# A nanobody against a HigA2-like helix-turn-helix protein

The target was a HigA2-like helix-turn-helix domain-containing protein from Pseudomonadota, possibly a single domain of it.

Target sequence: MIEIEEGSKNVYADLGMADAGDMILKAQLVTKIGELIERRKWSKPQVADALDIPQSELSHILCGHFRSMSKAKMLDYLTKLEET

The binder was a 120-residue nanobody, numbered here sequentially rather than by an antibody scheme.

Starting sequence: DVQLVESGGGLVQPGGSLRLSCAASGDIRLISVRGWYRQAPGKQRELVATIGMFDDTNYADSVKGRFTISRDNAKNTVYLQMNSLRPEDTAVYYCNARKLDADVPYLDYWGQGTLVTVSS

Predicted structure:
Amino acid sequence: MIEIEEGSKNVYADLGMADAGDMILKAQLVTKIGELIERRKWSKPQVADALDIPQSELSHILCGHFRSMSKAKMLDYLTKLEET
Amino acid sequence: DVQLVESGGGLVQPGGSLRLSCAASGDIRLISVRGWYRQAPGKQRELVATIGMFDDTNYADSVKGRFTISRDNAKNTVYLQMNSLRPEDTAVYYCNARKLDADVPYLDYWGQGTLVTVSS
Repeated sequence: MIEIEEGSKNVYADLGMADAGDMILKAQLVTKIGELIERRKWSKPQVADALDIPQSELSHILCGHFRSMSKAKMLDYLTKLEET
Repeated sequence: DVQLVESGGGLVQPGGSLRLSCAASGDIRLISVRGWYRQAPGKQRELVATIGMFDDTNYADSVKGRFTISRDNAKNTVYLQMNSLRPEDTAVYYCNARKLDADVPYLDYWGQGTLVTVSS
């Protein structure tokens, strides 16, 4: 279980971002996705196929470009990878 | 934290070759991208090449076909093989590692740079 201290450990709130709560949760989800990929040594096509997304989109997410993605979609991705 | 150490820069004649190395140490888990950037005097730092966690590579158009990025995971080292060097390749070359982090979108780590001079 991830413990988050409100206001003191949210870098996005320190930067004044209106969606700070969402951004920290998304960062946590992407990090968990990265952990799964690294631990299981999955290939890019395998992960992209499992998620039904273009390989280029997968690369953008892992490079930190996930602000526009919904939390629900990111949770769905994590679930799909855990079931694989 | 991640520490990056570049080596392999130097003076070389046009048409020559150099291989740059970037060794990573520290907490190297979850590095999603390794890369090389360069900065010539008076210019902005520009991307040269990247290699992702899936060994997928990208190159700037100006170096494509001449430079090759590669990785040795056992040594936690990324290489930039630079062939057919031209005077316009003269720059300080920096290696970069981008790490996934639960508290920020990503963490960028940079080496101190290694100078490459291509001159007759």

The site on the target was mostly helical. It took in Val11 and Tyr12, a helix face from Ile24 to Glu38, the stretch around Lys44 and Val47, and Leu58 to Cys63 with the loop that follows. All structures and binding outcomes here were computed, and none was tested at the bench.

## The CDR loops

In trial 1, S32Y left the binder with worse predicted binding. Neither the start nor this CDR1 variant could be placed reliably on the target, so no contacts explained the cost of the larger side chain.

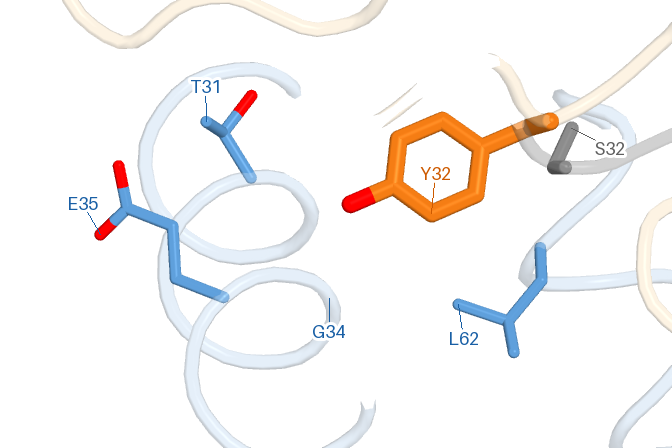
S32Y, with the old side chain in gray, the new one in orange, and target Thr31, Gly34, Glu35 and Leu62 in blue. Throughout, dashed lines are the polar contacts of just the one model drawn; a bond that most other predictions lack is treated as absent in the text.

In trial 2, the F54I variant's modelled grip was looser than before. The substitution exchanged an aromatic ring in CDR2 for a smaller, branched side chain, but without a trustworthy pose the loss could not be traced.

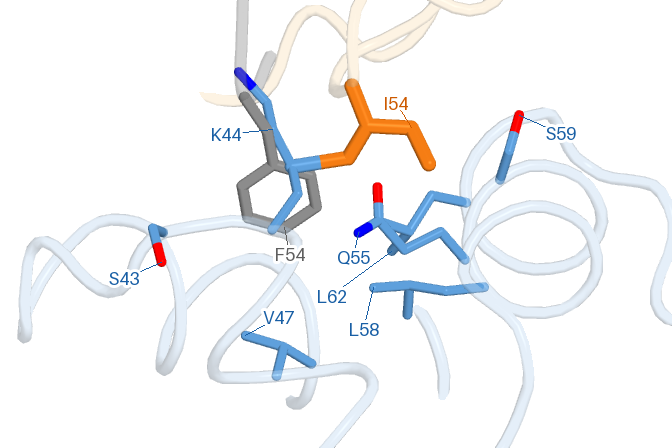
F54I with target Ser43, Lys44, Val47, Gln55, Leu58, Ser59 and Leu62.

When trial 3 introduced R98L, the computed verdict was essentially no change. Removing this CDR3 charge mattered little in a binder that had no settled position with or without it.

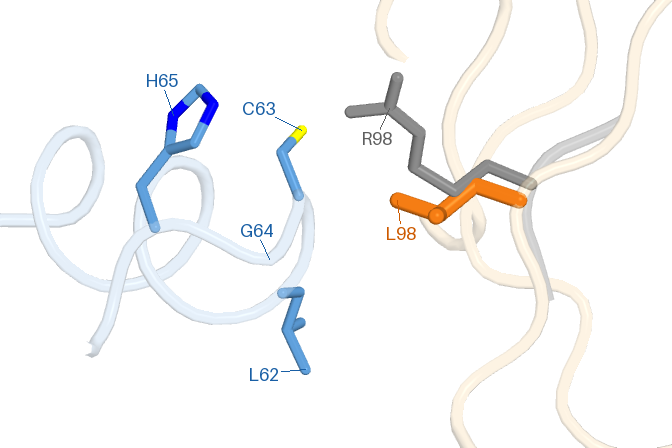
R98L with target Leu62, Cys63, Gly64 and His65.

The D56I+L100Y form, in trial 4, was predicted to grip less tightly. It lost a CDR2 carboxylate and gained a CDR3 aromatic ring. The pose stayed uncertain, and the two effects could not be separated.

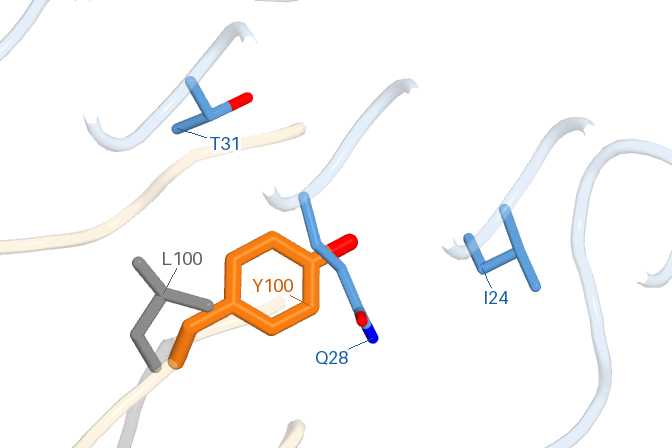
L100Y with target Ile24, Gln28 and Thr31, the old binder laid onto the new pose.

In trial 5, predicted binding by the P105G variant far surpassed that of the running best, and the substitution was carried forward. A credible pose appeared, with Gly105 of CDR3 only grazing target Tyr12, Ala27, Val30 and Phe66. Such light contact seemed too little to account for the gain. Proline restricts the backbone whereas glycine permits unusual turns, so the loop had probably been freed to fit the target.

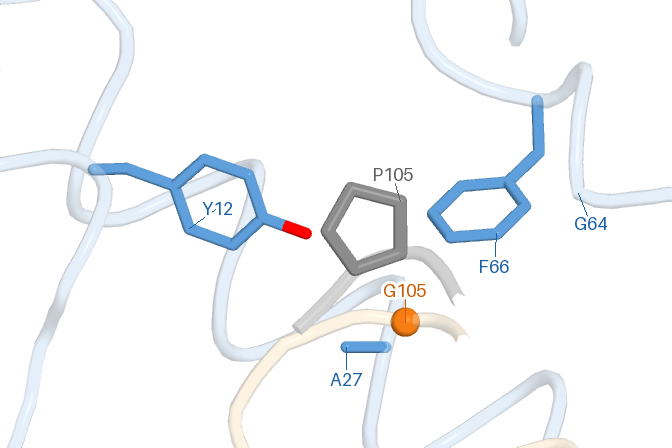
P105G with target Tyr12, Ala27, Gly64 and Phe66.

## Around target Thr31 and Cys63

As for L30V+A102E, in trial 6, the binder ended up with better predicted binding, and both substitutions were kept. Binder Val30, like the leucine before it, lay against target Gly34 and Glu35 and made a backbone hydrogen bond to Glu38. Binder Glu102 retained alanine's contacts with target Gln28 and Thr31, including the backbone bond to Thr31.

The new contacts arose elsewhere: binder Met53 met target Glu38, and binder Leu100 met target Val30. That suggested a subtle reseating of the loops, attributable to neither substitution alone.

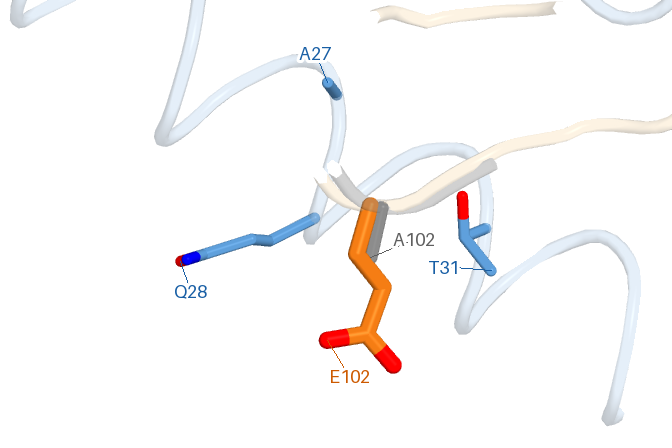
A102E with target Ala27, Gln28 and Thr31.

In trial 7, the R98M variant's computed grip was far looser than before. Binder Arg98 had donated a hydrogen bond to the backbone of target Cys63. Methionine rested against that residue but could not supply the bond, and binder Met53 also lost touch with target Glu38. Carbonyls at a helix end often lack partners, which may be why a donor suited this spot once the binder had a defined pose.

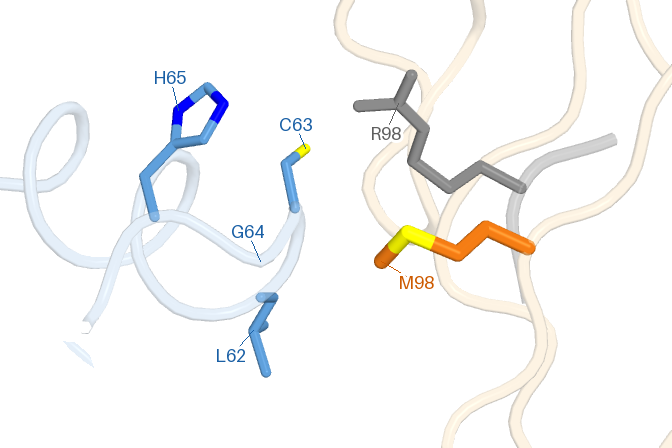
R98M with target Leu62, Cys63, Gly64 and His65.

With R98F, in trial 8, the predicted verdict was severe impairment, and the binder no longer had a dependable pose. Phenylalanine could not replace the hydrogen bond to target Cys63 either, and its rigid ring may have been hard to accommodate.

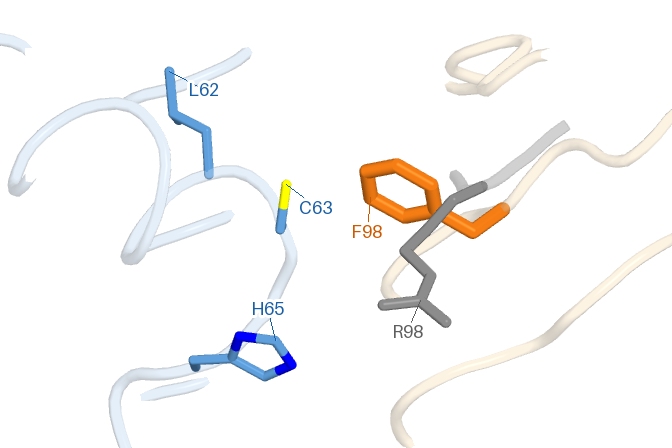
R98F laid onto the earlier design's pose, with target Leu62, Cys63 and His65.

## Around target Glu38 and Leu62

The F54Y form, in trial 9, was modelled as gripping far less tightly. Binder Phe54 had nestled among target Ile37, Ser43, Lys44, Val47, Leu58 and Leu62, whereas the tyrosine variant could not be placed with confidence. The only addition was a hydroxyl, so this largely hydrophobic pocket probably lacked either room or a polar partner for it.

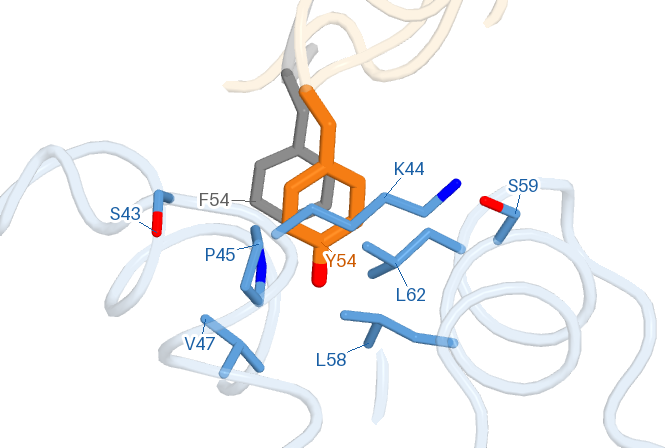
F54Y laid onto the earlier design's pose, with target Ser43, Lys44, Pro45, Val47, Leu58, Ser59 and Leu62.

In trial 10, computed binding by the R29F variant trailed far behind that of the running best. Arg29 of CDR1 had merely brushed target Glu38, yet with phenylalanine the pose became uncertain. That faint contact did not explain so large a loss.

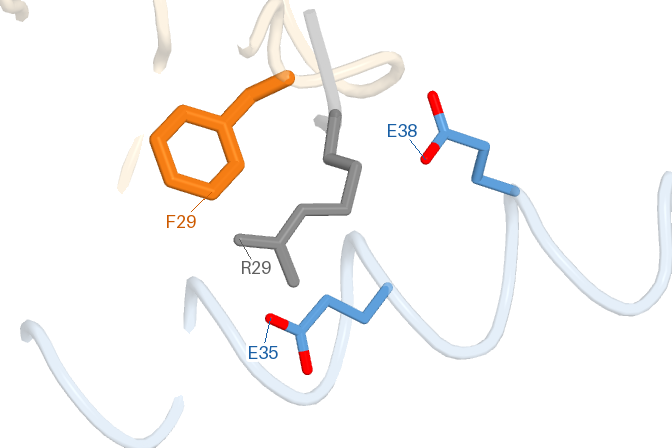
R29F laid onto the earlier design's pose, with target Glu35 and Glu38.

As for I31H+D103V, in trial 11, predicted binding ended up much worse, with no reliable pose. Binder Ile31 had only skimmed target Glu38, and binder Asp103 had lightly touched target Val11, Tyr12 and Ile24. Either substitution might have disturbed the shape of its loop, but the contacts did not settle the matter.

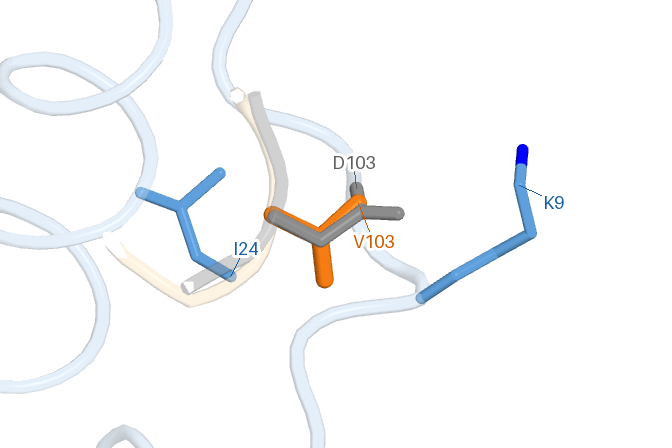
D103V with target Lys9 and Ile24.

In trial 12, the S32T variant's predicted grip was tighter than before, and it became the running best. Like serine, binder Thr32 lay against target Leu62 and hydrogen-bonded to its backbone, so the contacts showed no obvious cause. The added methyl may have steadied the hydroxyl or filled a little space, a much gentler change than the earlier tyrosine.

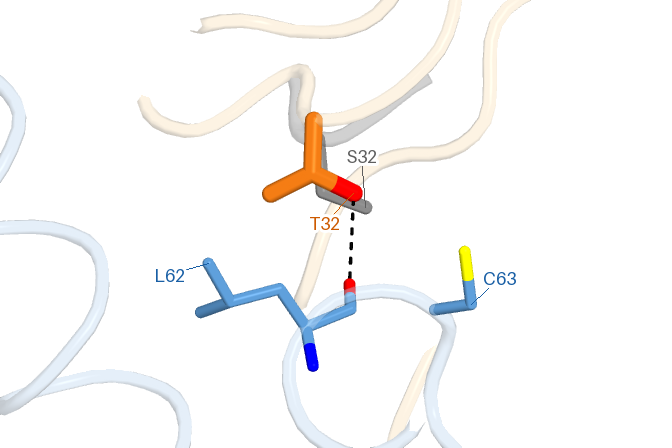
S32T with target Leu62 and Cys63.

## CDR3 and the edges of the interface

When trial 13 introduced R98L+D101N, the computed verdict was impairment. Binder Asn101 preserved aspartate's backbone hydrogen bond to target Thr31, while binder Leu98 touched target Cys63 without arginine's bond. Given the methionine and phenylalanine results, position 98 was the likelier cause, although the pair was not separated here. R98L had been neutral in trial 3, but that binder had no defined interface to lose.

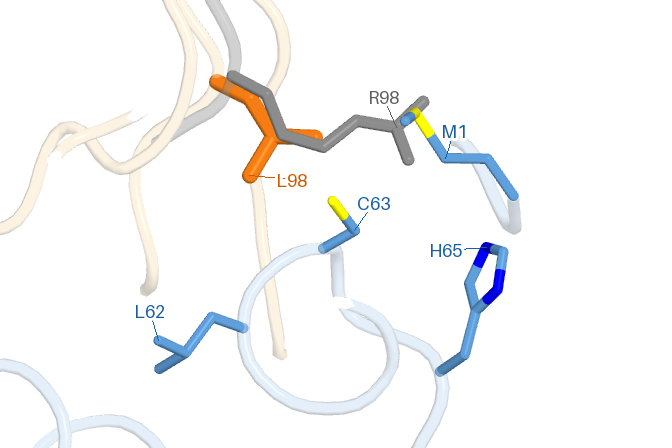
R98L with target Met1, Leu62, Cys63 and His65.

The D103E form, in trial 14, was expected to grip about as tightly, and it was not kept. Binder Glu103 still grazed target Ile24 but gave up aspartate's faint contacts with Val11 and Tyr12. With the charge conserved, those contacts appeared dispensable.

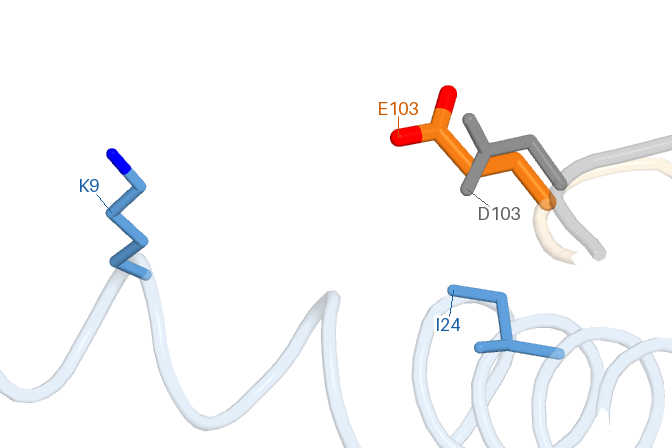
D103E with target Lys9 and Ile24.

In trial 15, modelled binding by the R29S variant resembled that of the running best, which stayed in place. Serine brushed target Glu38 much as arginine had. The positive charge thus seemed unnecessary, and the trouble with R29F more likely came from adding a hydrophobic ring than from removing arginine.

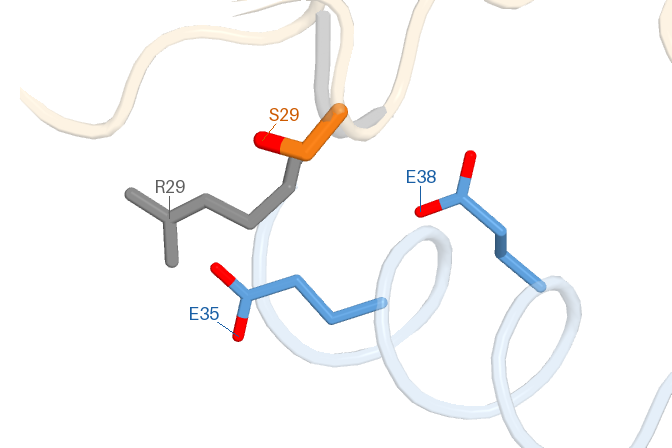
R29S with target Glu35 and Glu38.

With G105L, in trial 16, the binder ended up far worse in predicted binding. Where glycine had made only glancing contacts, binder Leu105 leaned on target Phe66 and formed a backbone hydrogen bond to Tyr12, so the contacts did not explain the loss. Both proline and leucine fared much worse than glycine, suggesting that this position needed glycine's backbone freedom or its lack of bulk.

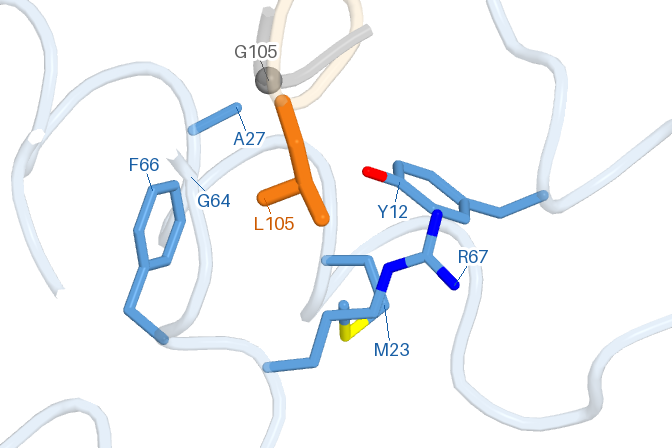
G105L with target Tyr12, Met23, Ala27, Gly64, Phe66 and Arg67.

In trial 17, the D56F variant's predicted grip was far looser than before. Asp56 of CDR2 had formed a salt bridge with target Lys44, and with phenylalanine no convincing pose remained. Losing that charge pair, right beside the pocket for binder Phe54, was a plausible cause. The earlier D56I+L100Y result was consistent with this, though it was not a clean test.

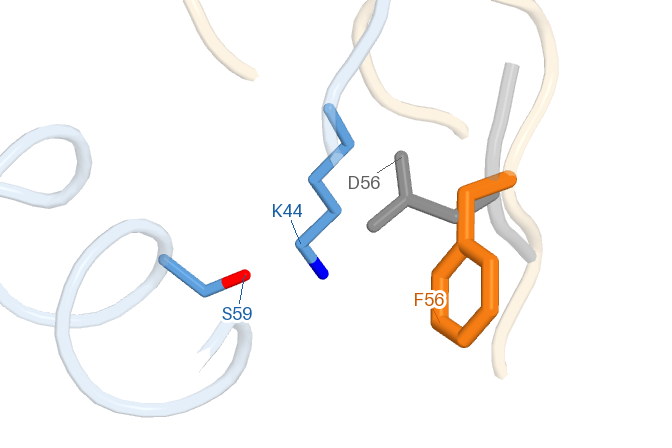
D56F laid onto the earlier design's pose, with target Lys44 and Ser59.

When trial 18 introduced D101Y, the modelled verdict was a large impairment. Binder Tyr101 lay against target Ile4, Val11 and Tyr12, but aspartate's backbone hydrogen bond to target Thr31 was gone, as was the contact between binder Leu100 and target Leu62. The ring seemed to have gained its new neighbours by pulling CDR3 out of its seat.

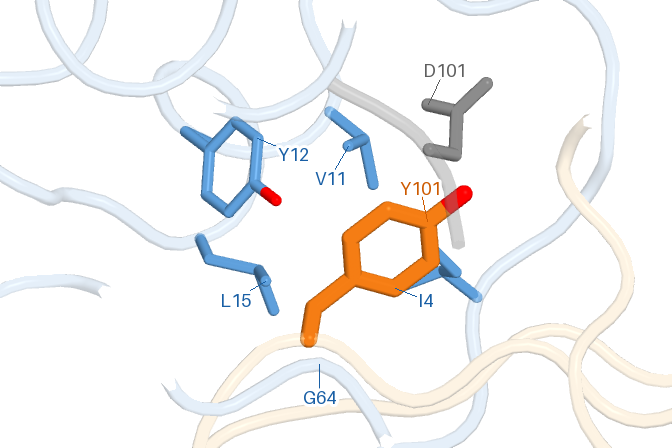
D101Y with target Ile4, Val11, Tyr12, Leu15 and Gly64, the old binder laid onto the new pose.

## The whole interface

The best design overall came from trial 12 and carried L30V+S32T+A102E+P105G. It was predicted to bind far better than the start, although confidence in its modelled interface was only moderate.

Final sequence: DVQLVESGGGLVQPGGSLRLSCAASGDIRVITVRGWYRQAPGKQRELVATIGMFDDTNYADSVKGRFTISRDNAKNTVYLQMNSLRPEDTAVYYCNARKLDEDVGYLDYWGQGTLVTVSS

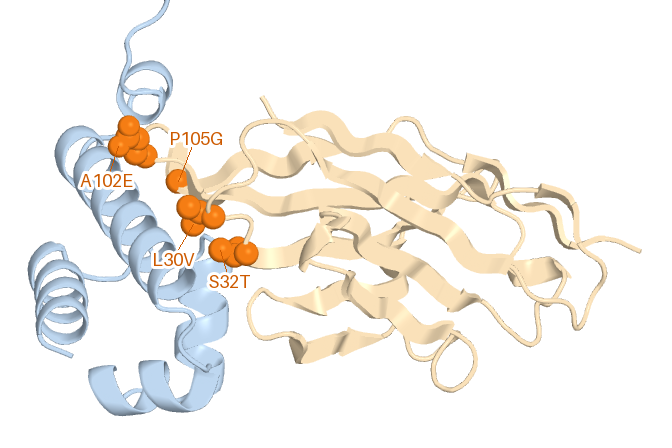
The final complex, with the target in pale blue, the binder in pale orange, and side chains that differ from the start as orange spheres.

In CDR2, the predictions favored phenylalanine at 54 for the pocket lined by target Ile37, Val47, Leu58 and Leu62, with aspartate at 56 to pair with target Lys44. At the helix end formed by target Leu62 and Cys63, they favored side chains that could donate hydrogen bonds to the backbone: a compact threonine at binder position 32 and arginine at 98.

In CDR3, they favored glycine at 105 and a loop shape that let the backbone of 101 and 102 bond to target Thr31. Binder Val30 and Val104 added backbone bonds to target Glu38 and Tyr12, respectively, while binder Val33, Met53, Leu100 and Tyr106 supplied further packing, though none was tested alone. Serine at binder position 29 and glutamate at 103 were tolerated.

The predictions argued against a hydroxyl on the ring at binder position 54, hydrophobic replacements at 56 or 98, proline or leucine at 105, and aromatic bulk at 29, 32 or 101. They favored a close backbone fit and well-placed polar groups around a hydrophobic anchor, even where a larger side chain offered new contacts.